# Designing an antibody against a VbhA antitoxin domain

A helical surface with hydrophobic side chains scattered among acids and bases poses a chemical problem: a binder must cover the nonpolar patches without burying charges that have no partner. The target here, an antitoxin VbhA domain-containing protein from Hyphomicrobiales, presented such a surface to an antibody Fv. All structures and outcomes were computed from a model's assessment of the interface, and none was measured.

Target sequence: MASTLEKARISDAEMKKRRRLVNSADHSNAMEGLKRDPATDHIFKAFIRGEIEATDIVPMLKEFRAANG

Starting antibody: VH: EVQLVESGGDLVKPGGSLKLSCAASGFTKGVLFESWVRQTPDKRLEWVATIDYGGRLIYYPDTVKGRFTISRDNAKNTLYLQMSSLKSEDTAMYYCTRSDYSREDVRYAMDYWGQGTSVTVSS VL: NIMMTQSPSSLAVSAGEKVTMNCKSSQSLFDDITGKNLLAWYQQKPGQSPKLLIYWASTRYSGVPDRFTGSGSGTDFTLTISSVQTEDLAVYYCHQDDGMPPNTFGGGTKLEIK

Here is the predicted structure of the unmutated complex.
């Protein structure tokens, strides 16, 4: 139980909205000369698919960087 | 130098339980995902569990969901697979795998495979 | 789940011949986030664990000889061995994995050398 994360599947429409949010953020960063670290792409994929929420992203980025220096 | 070593495979009866371990050593790169993949007697490869570095993302296919639990002990650098309600179709060689990354080369592939541990579920 | 279909299931060729094997997926494997087709090929020689050959559909893993070429995009992928060597006796598997499961393997293509 504690080691298994089970989430209800979000709708295709919601996944498309989340994809657009990630694309928009990537576009804004690119206009400022910034690139997202490809090693963290899996976190944003999880958000798009509804497996995590937007509030999970920053904590997961911090955990990933701390674990993988 | 780098090694993944599985252990804990055995002969068990249907309905039984078994816990597999995978000890990792010699790795200096960051880990992205760790997985269990099994090879059935007909040589088909079947993914059975994945866990990310932080334990927040855990995935199973429907064939084992509810019966298998993946976990890891970061202090021991060891991956586990707890199997319960075992069926004859769970008979396979079980491999642990690891997906590493480099800053510019995130492959989404299983770079490293152990030698496997054999599980036989038979009456 | 994405279904992965490999063909042929087996073939036998003479050393030095060109070999082509195919992998088809039920959905596109192009990943907008990475900009890659996330398809890998694995080689499993008799008595050994699988080993990574190709990732991103066409990029050779470190140490893989130039005779191995991956190609294709979307749903149709090909592994070509330009001049087969006797040590290439193996089963070859394609695999889709975008970092977020489910990930699936093809059924394999067994290559034998006459």
């Amino acid at each position: 139980m504690a080691s298994t994360l089970e989430k209800a599947r979000i709708s295709d429409a919601e996944m498309k909205k989340r994809r657009r949010l990630v694309n928009s953020a990537d576009h804004s960063n690119a206009m400022e000369g910034l690139k997202r670290d490809p090693a963290t792409d899996h976190i944003f994929k999880a958000f798009i698919r509804g497996e995590i929420e937007a509030t999970d992203i920053v904590p997961m980025l911090k955990e990933f960087r701390a674990a993988n220096g | 130098e780098v090694q993944l070593v599985e252990s804990g495979g055995d002969l068990v009866k249907p309905g039984g339980s078994l816990k597999l371990s995978c000890a990792a050593s010699g790795f200096t790169k960051g880990v992205l995902f760790e997985s269990w993949v099994r090879q059935t007697p007909d040589k088909r490869l079947e993914w059975v569990a994945t866990i990310d570095y932080g334990g927040r993302l855990i995935y199973y296919p429907d064939t084992v969901k509810g019966r298998f639990t993946i976990s890891r002990d970061n202090a021991k650098n060891t991956l586990y697979l707890q199997m319960s309600s075992l069926k004859s179709e769970d008979t396979a060689m079980y491999y642990c795998t690891r997906s590493d990354y480099s800053r510019e080369d995130v492959r989404y592939a299983m770079d490293y495979w152990g030698q496997g541990t054999s599980v036989t579920v038979s009456s | 789940n994405i279904m992965m279909t490999q063909s042929p299931s087996s073939l036998a060729v003479s050393a030095g011949e060109k070999v082509t094997m195919n992998c088809k997926s039920s959905q596109s494997l192009f990943d907008d986030i990475t900009g890659k087709n996330l398809l890998a090929w694995y080689q499993q020689k008799p008595g050994q664990s699988p080993k990574l050959l190709i990732y991103w559909a066409s990029t050779r893993y470190s140490g893989v000889p130039d005779r191995f070429t991956g190609s294709g995009s979307g749903t149709d992928f090909t592994l070509t061995i330009s001049s087969v060597q006797t040590e290439d006796l193996a089963v070859y598997y394609c695999h889709q994995d975008d970092g977020m499961p489910p990930n699936t393997f093809g059924g394999g293509t067994k290559l034998e050398i006459k």

Residues were numbered sequentially along each chain, not by an antibody scheme. Each variant was made from the parent sequence, the best design up to that point, and compared with it.

## The heavy chain against the helices

Heavy F33I+Y53Q replaced two rings that lay against target H42. The tyrosine had also touched target F64 and hydrogen-bonded to the M60 backbone. The variant was predicted to bind worse. It could not be placed reliably on the target, so lost aromatic packing was only a possible explanation.

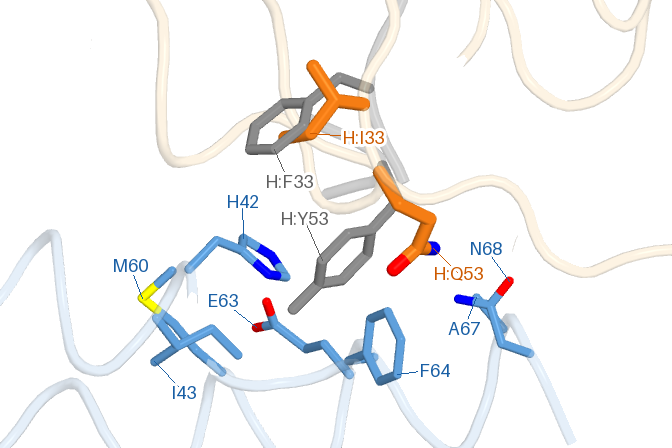
Heavy F33I+Y53Q near target H42, M60 and F64, with old side chains gray, new ones orange and target residues blue. These views use one predicted model apiece and draw its polar contacts as dashes; a bond that most other predictions lack is treated as absent in the text.

Heavy L57R+Y59E put charges where leucine had rested on target A46 and M60, and where tyrosine had packed against and hydrogen-bonded to target E51. A large predicted loss followed, again without a dependable structure. Arginine may have suited the nonpolar patch poorly, and glutamate may have repelled E51.

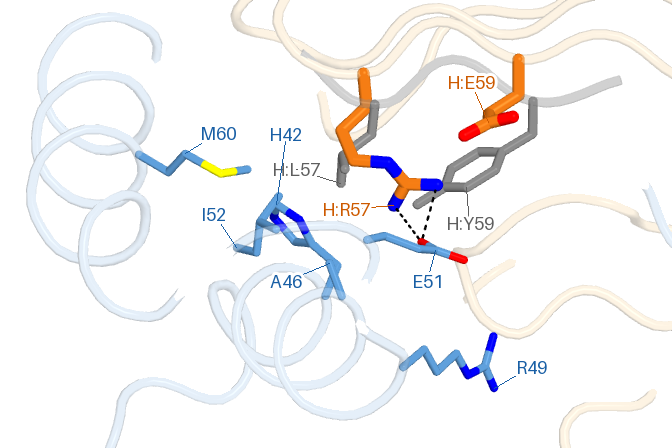
Heavy L57R+Y59E near target A46, E51 and M60.

## The light chain beside target K45

In light I33F+T34K+T59N, the original isoleucine had contacted target R19, D41 and K45. Light T34 had only grazed D41 and K45, and light T59 had no lasting contact. This variant was expected to be a stronger binder and became the parent sequence. Light F33 kept the isoleucine's partners and added target R36 and I48, while light K34 brushed P38 and D41 and light N59 stayed clear. Heavy R56 lost its packing on target E63. The broader ring plausibly helped by covering more surface, although the substitutions were not separated.

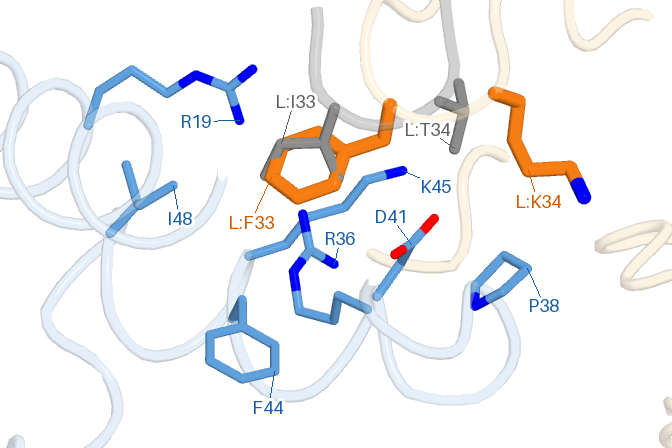
Light I33F+T34K near target R19, R36, D41, K45 and I48.

## Around target N68 and H42

Heavy G30N added a side chain where glycine had scarcely reached target N68. The result was a predicted gain, and it was carried forward. Heavy N30 made a backbone hydrogen bond to N68, heavy Y53 settled against N68, and heavy R56 formed a salt bridge with target D56. A small rearrangement of the loops may have been responsible.

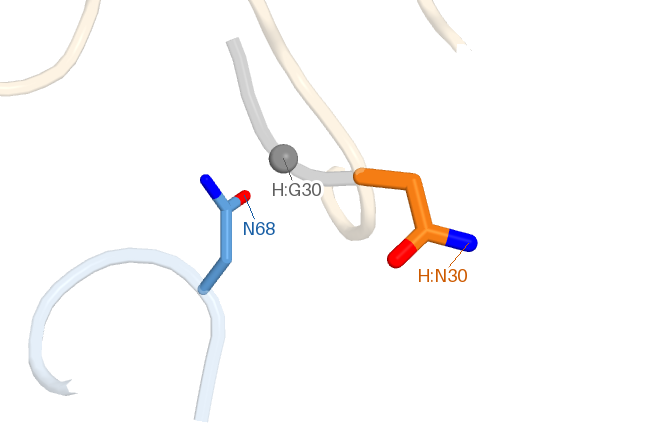
Heavy G30N beside target N68.

Heavy K29F+D52Q changed residues that had made glancing contact with target N68 and H42, respectively. The variant was predicted to bind more tightly and became the parent sequence. Heavy F29 still only skimmed N68, whereas heavy Q52 packed against H42 and hydrogen-bonded to it. The longer, neutral amide offered one explanation, but this pair alone could not assign the gain.

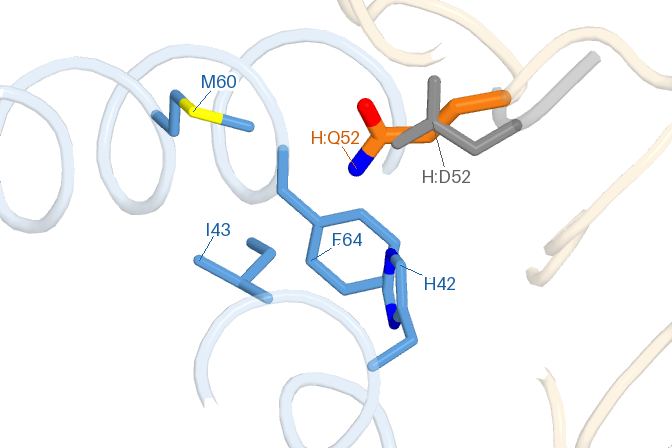
Heavy D52Q near target H42, I43, M60 and F64.

Heavy Q52D+Y101F restored aspartate at that H42 contact and removed the hydroxyl from a ring lying on target A39 and F64. This design was expected to be a weaker binder. Heavy F101 kept both partners and added target N68, but heavy D52 only brushed H42 and M60. The loosened H42 contact or the missing hydroxyl could have contributed.

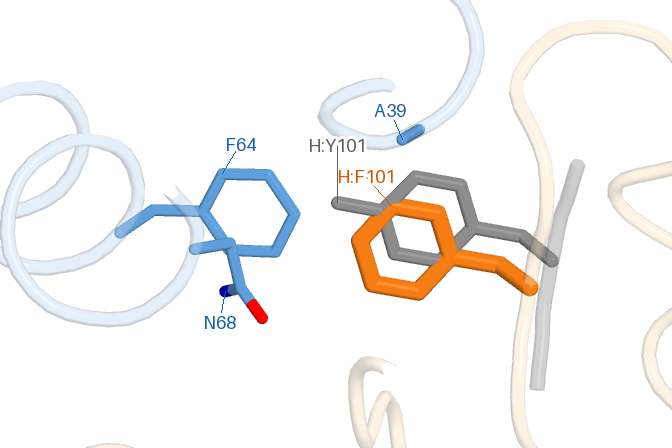
Heavy Y101F near target A39, F64 and N68.

## The charged flanks

Heavy Q52D+light F33I reverted both the glutamine on target H42 and the ring spanning target R19, R36, D41, K45 and I48. The predicted loss was large. Heavy D52 merely grazed target M60, and light I33 retained only D41 and K45, suggesting that two separate patches had loosened together.

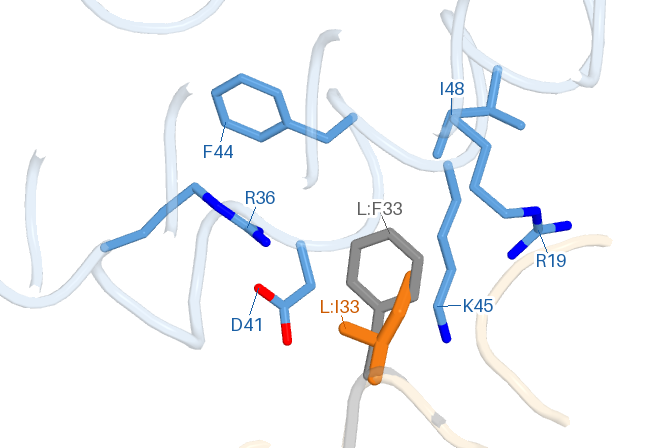
Light F33I near target R19, R36, D41, K45 and I48.

Heavy R56L removed an arginine that lay along target M60 and formed a salt bridge with E63. The variant was predicted to bind far more weakly. Leucine touched both residues but could not pair with the acid, and heavy L57 lost contact with target A46. Nonpolar contact apparently could not replace the positive charge.

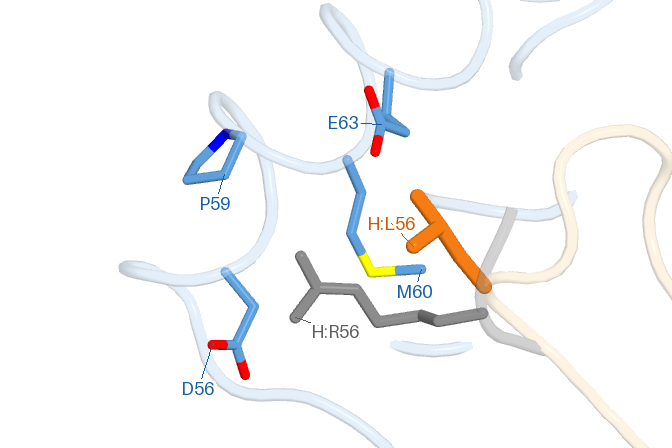
Heavy R56L near target D56, P59, M60 and E63.

## Loop positions outside the contact surface

Light N103T altered a CDR-L3 residue with no persistent target contact. Predicted binding was about the same, and the parent sequence was kept. Threonine also stayed clear. Heavy Y53 gained contact with target N68, while light K34 lost two interactions it had acquired in the parent sequence, a salt bridge to target D41 and a hydrogen bond to the P38 backbone. These were perhaps dispensable, or their loss was offset.

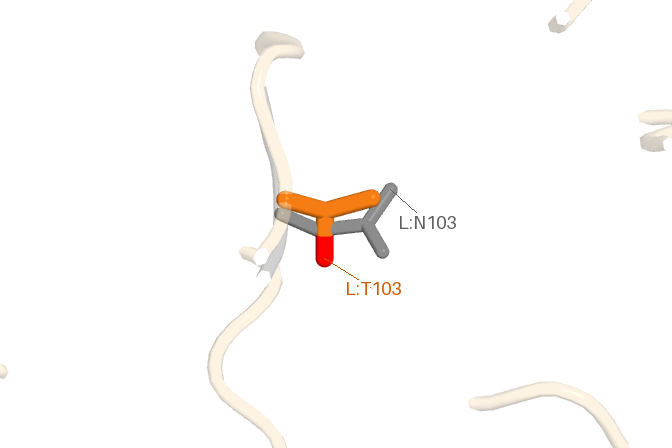
Light N103T, with no target residue close enough to draw.

Heavy S102T+light N37E changed two more residues that did not engage the target steadily. There was no clear predicted gain or loss. Neither replacement found a partner, which probably explained the indifference.

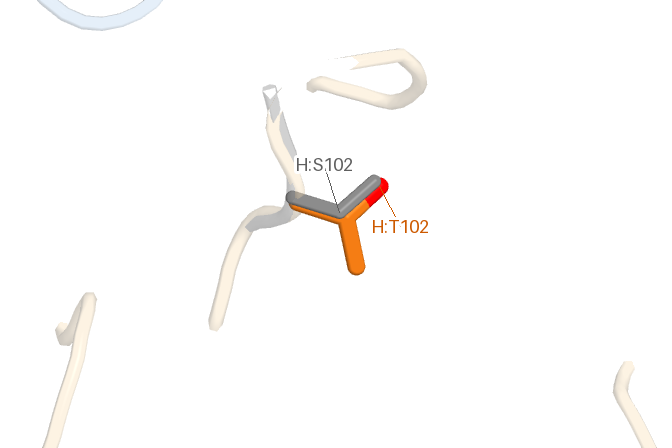
Heavy S102T, with no target residue within drawing range.

Light N37E was also made alone at its noncontacting CDR-L1 position. The variant was expected to bind much like the parent sequence, which was again retained. The added charge apparently sat too far from the target to matter.

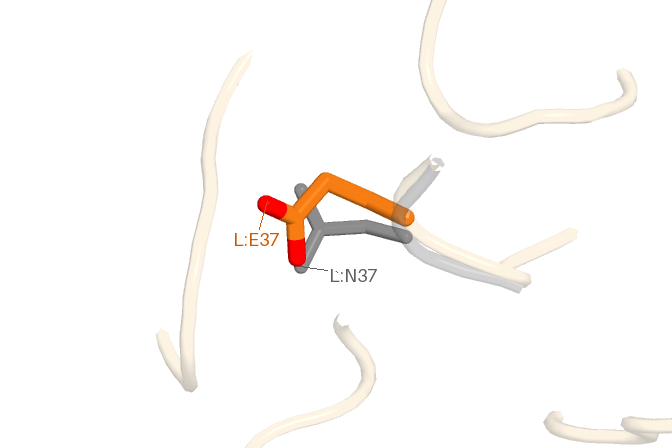
Light N37E, with no target residue near enough to show.

## Contacts from target R49 to E63

Heavy F33W+light P101D enlarged the ring on target H42 and replaced a proline whose backbone hydrogen-bonded to target R49. This variant was expected to be a much weaker binder. Tryptophan still met H42, but the aspartate made no stable contact and the antibody shifted. Heavy Q52 switched its hydrogen bond from target H42 to E63, heavy L32 left F64, and heavy V31 traded its backbone bond to N68 for packing on A67 and N68. Extra bulk or the loss of proline's rigidity could have caused the movement.

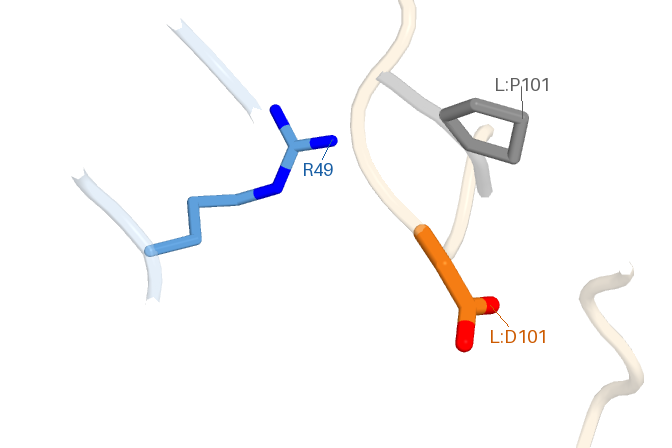
Light P101D beside target R49.

Heavy G55F+R56D, combined with light F33T, replaced a glycine that skimmed target E63, the arginine paired with E63, and the ring covering the patch around target K45. Binding was predicted to be far worse, and no trustworthy structure emerged. Charge reversal near E63 and reduced light-chain coverage were plausible causes, though the bulk at heavy 55 might also have interfered.

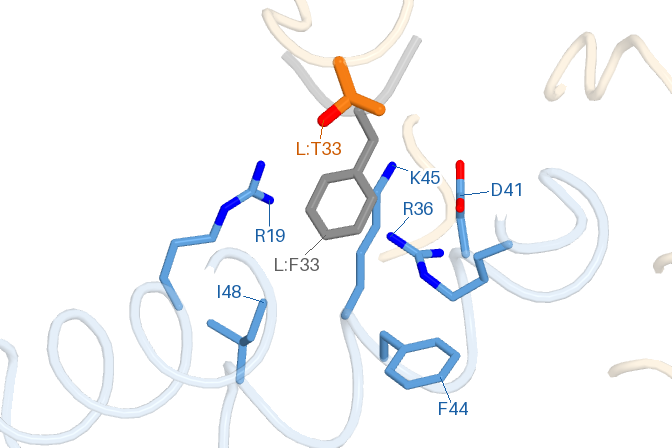
Light F33T, laid onto the parent sequence's pose, near target R19, R36, K45 and I48.

## The CDR-H2 and CDR-H3 loops

Heavy Q52D+Y53A+S102T changed the glutamine on target H42, a tyrosine that by then rested on target A67, and a noncontacting serine. The outcome was a large predicted loss. In a shifted pose, heavy D52 only grazed target M60, heavy A53 had no steady partner, and heavy T102 met H42 and F64. Heavy V31 again exchanged its backbone bond for packing, heavy L32 left F64, and heavy Y101 left A39. A new hydrogen bond from heavy Y108 to target K45 apparently did not compensate.

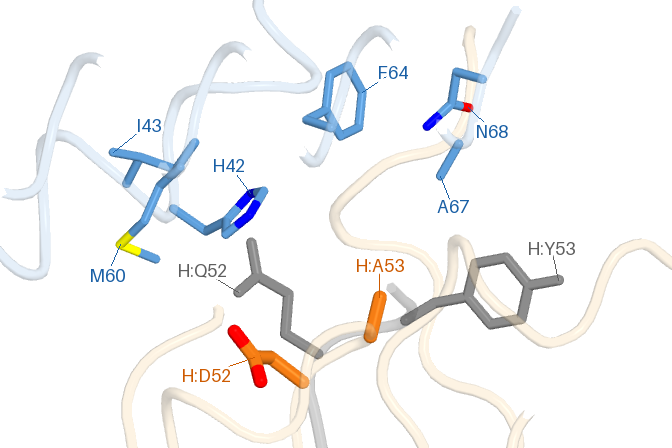
Heavy Q52D+Y53A near target H42, M60, F64 and A67.

Heavy S102T+E104D, combined with light N37E, involved only residues without lasting target contacts. Predicted binding was essentially unchanged, and the variant was not kept. None of the new side chains engaged the target, consistent with tolerant positions.

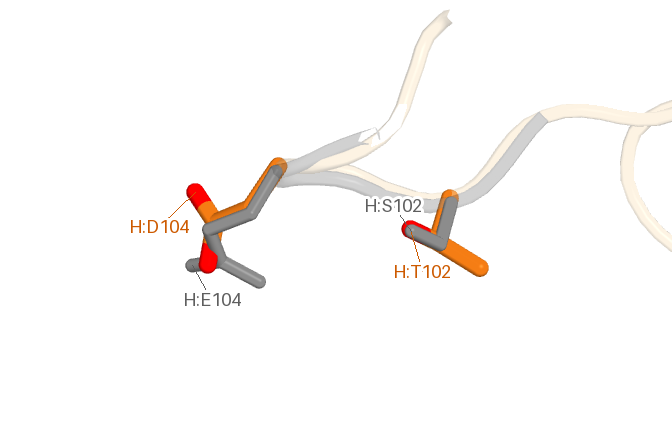
Heavy S102T+E104D, with no target residue close enough to draw.

Heavy Q52D alone replaced the glutamine that packed on and hydrogen-bonded to target H42. It was predicted to bind more weakly. Aspartate kept both interactions here, and heavy Y53 and R56 gained packing on target N68 and E63, respectively, so the contacts did not explain the loss. The larger drop when light F33I had accompanied this substitution suggested that the light-chain ring also contributed.

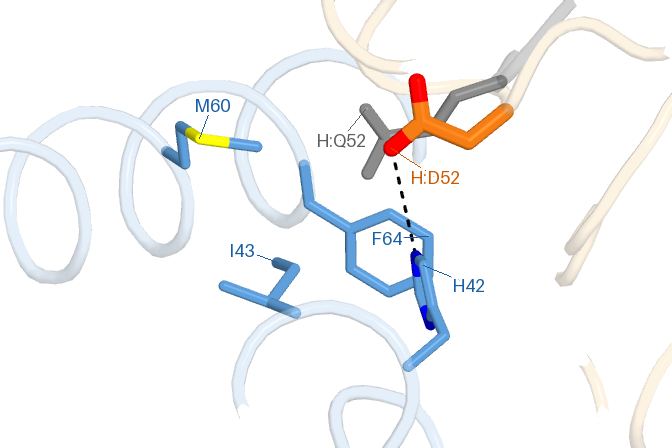
Heavy Q52D near target H42, I43, M60 and F64.

Heavy Q52D+Y53A, combined with light N103T, changed the partners of target H42 and A67 along with a noncontacting residue. The variant was predicted to bind about as well as the parent sequence and did not replace it. Heavy D52 held both H42 interactions, heavy A53 touched target F64, and heavy R56 packed on E63. The same heavy-chain pair had fared far worse alongside heavy S102T, so its effect seemed to depend on context, perhaps on whether the pose held.

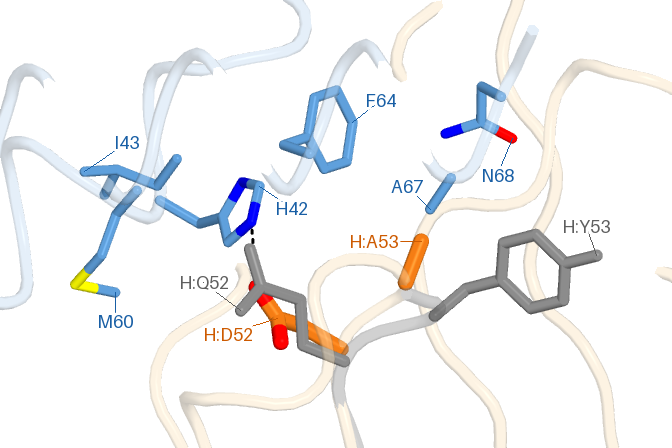
Heavy Q52D+Y53A beside target H42, F64, A67 and N68.

## The whole interface

The best design carried heavy K29F+G30N+D52Q and light I33F+T34K+T59N. It was predicted to bind far better than the starting antibody, with moderate confidence in the modelled interface.

Final antibody: VH: EVQLVESGGDLVKPGGSLKLSCAASGFTFNVLFESWVRQTPDKRLEWVATIQYGGRLIYYPDTVKGRFTISRDNAKNTLYLQMSSLKSEDTAMYYCTRSDYSREDVRYAMDYWGQGTSVTVSS VL: NIMMTQSPSSLAVSAGEKVTMNCKSSQSLFDDFKGKNLLAWYQQKPGQSPKLLIYWASNRYSGVPDRFTGSGSGTDFTLTISSVQTEDLAVYYCHQDDGMPPNTFGGGTKLEIK

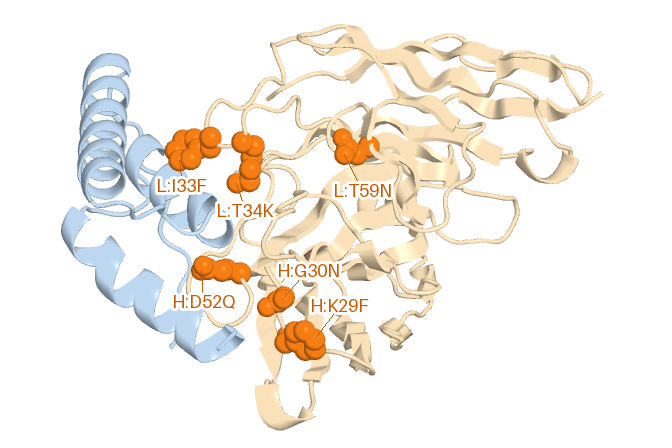
The final complex, with the target pale blue, the antibody pale orange and side chains that differ from the start as orange spheres.

The predictions favored nonpolar packing flanked by matched charges. Single substitutions supported a positive arginine at heavy 56 facing target E63, asparagine over glycine at heavy 30 near N68, and glutamine over aspartate at heavy 52 against H42, although one combination tolerated aspartate. Grouped substitutions pointed less directly to phenylalanine at light 33 and heavy 33, a nonpolar heavy L57 over target A46 and M60, a hydrogen-bonding heavy Y59 at E51, and proline at light 101 beside R49. Salt bridges from light D31 and D32 to target K45 and R19, respectively, were modelled but never tested.

The predictions disfavored removing the charge at heavy 56, and combinations that put acids near target E51 or E63, shrank the light 33 ring, or displaced the antibody. Variants confined to positions outside the contact surface made little predicted difference.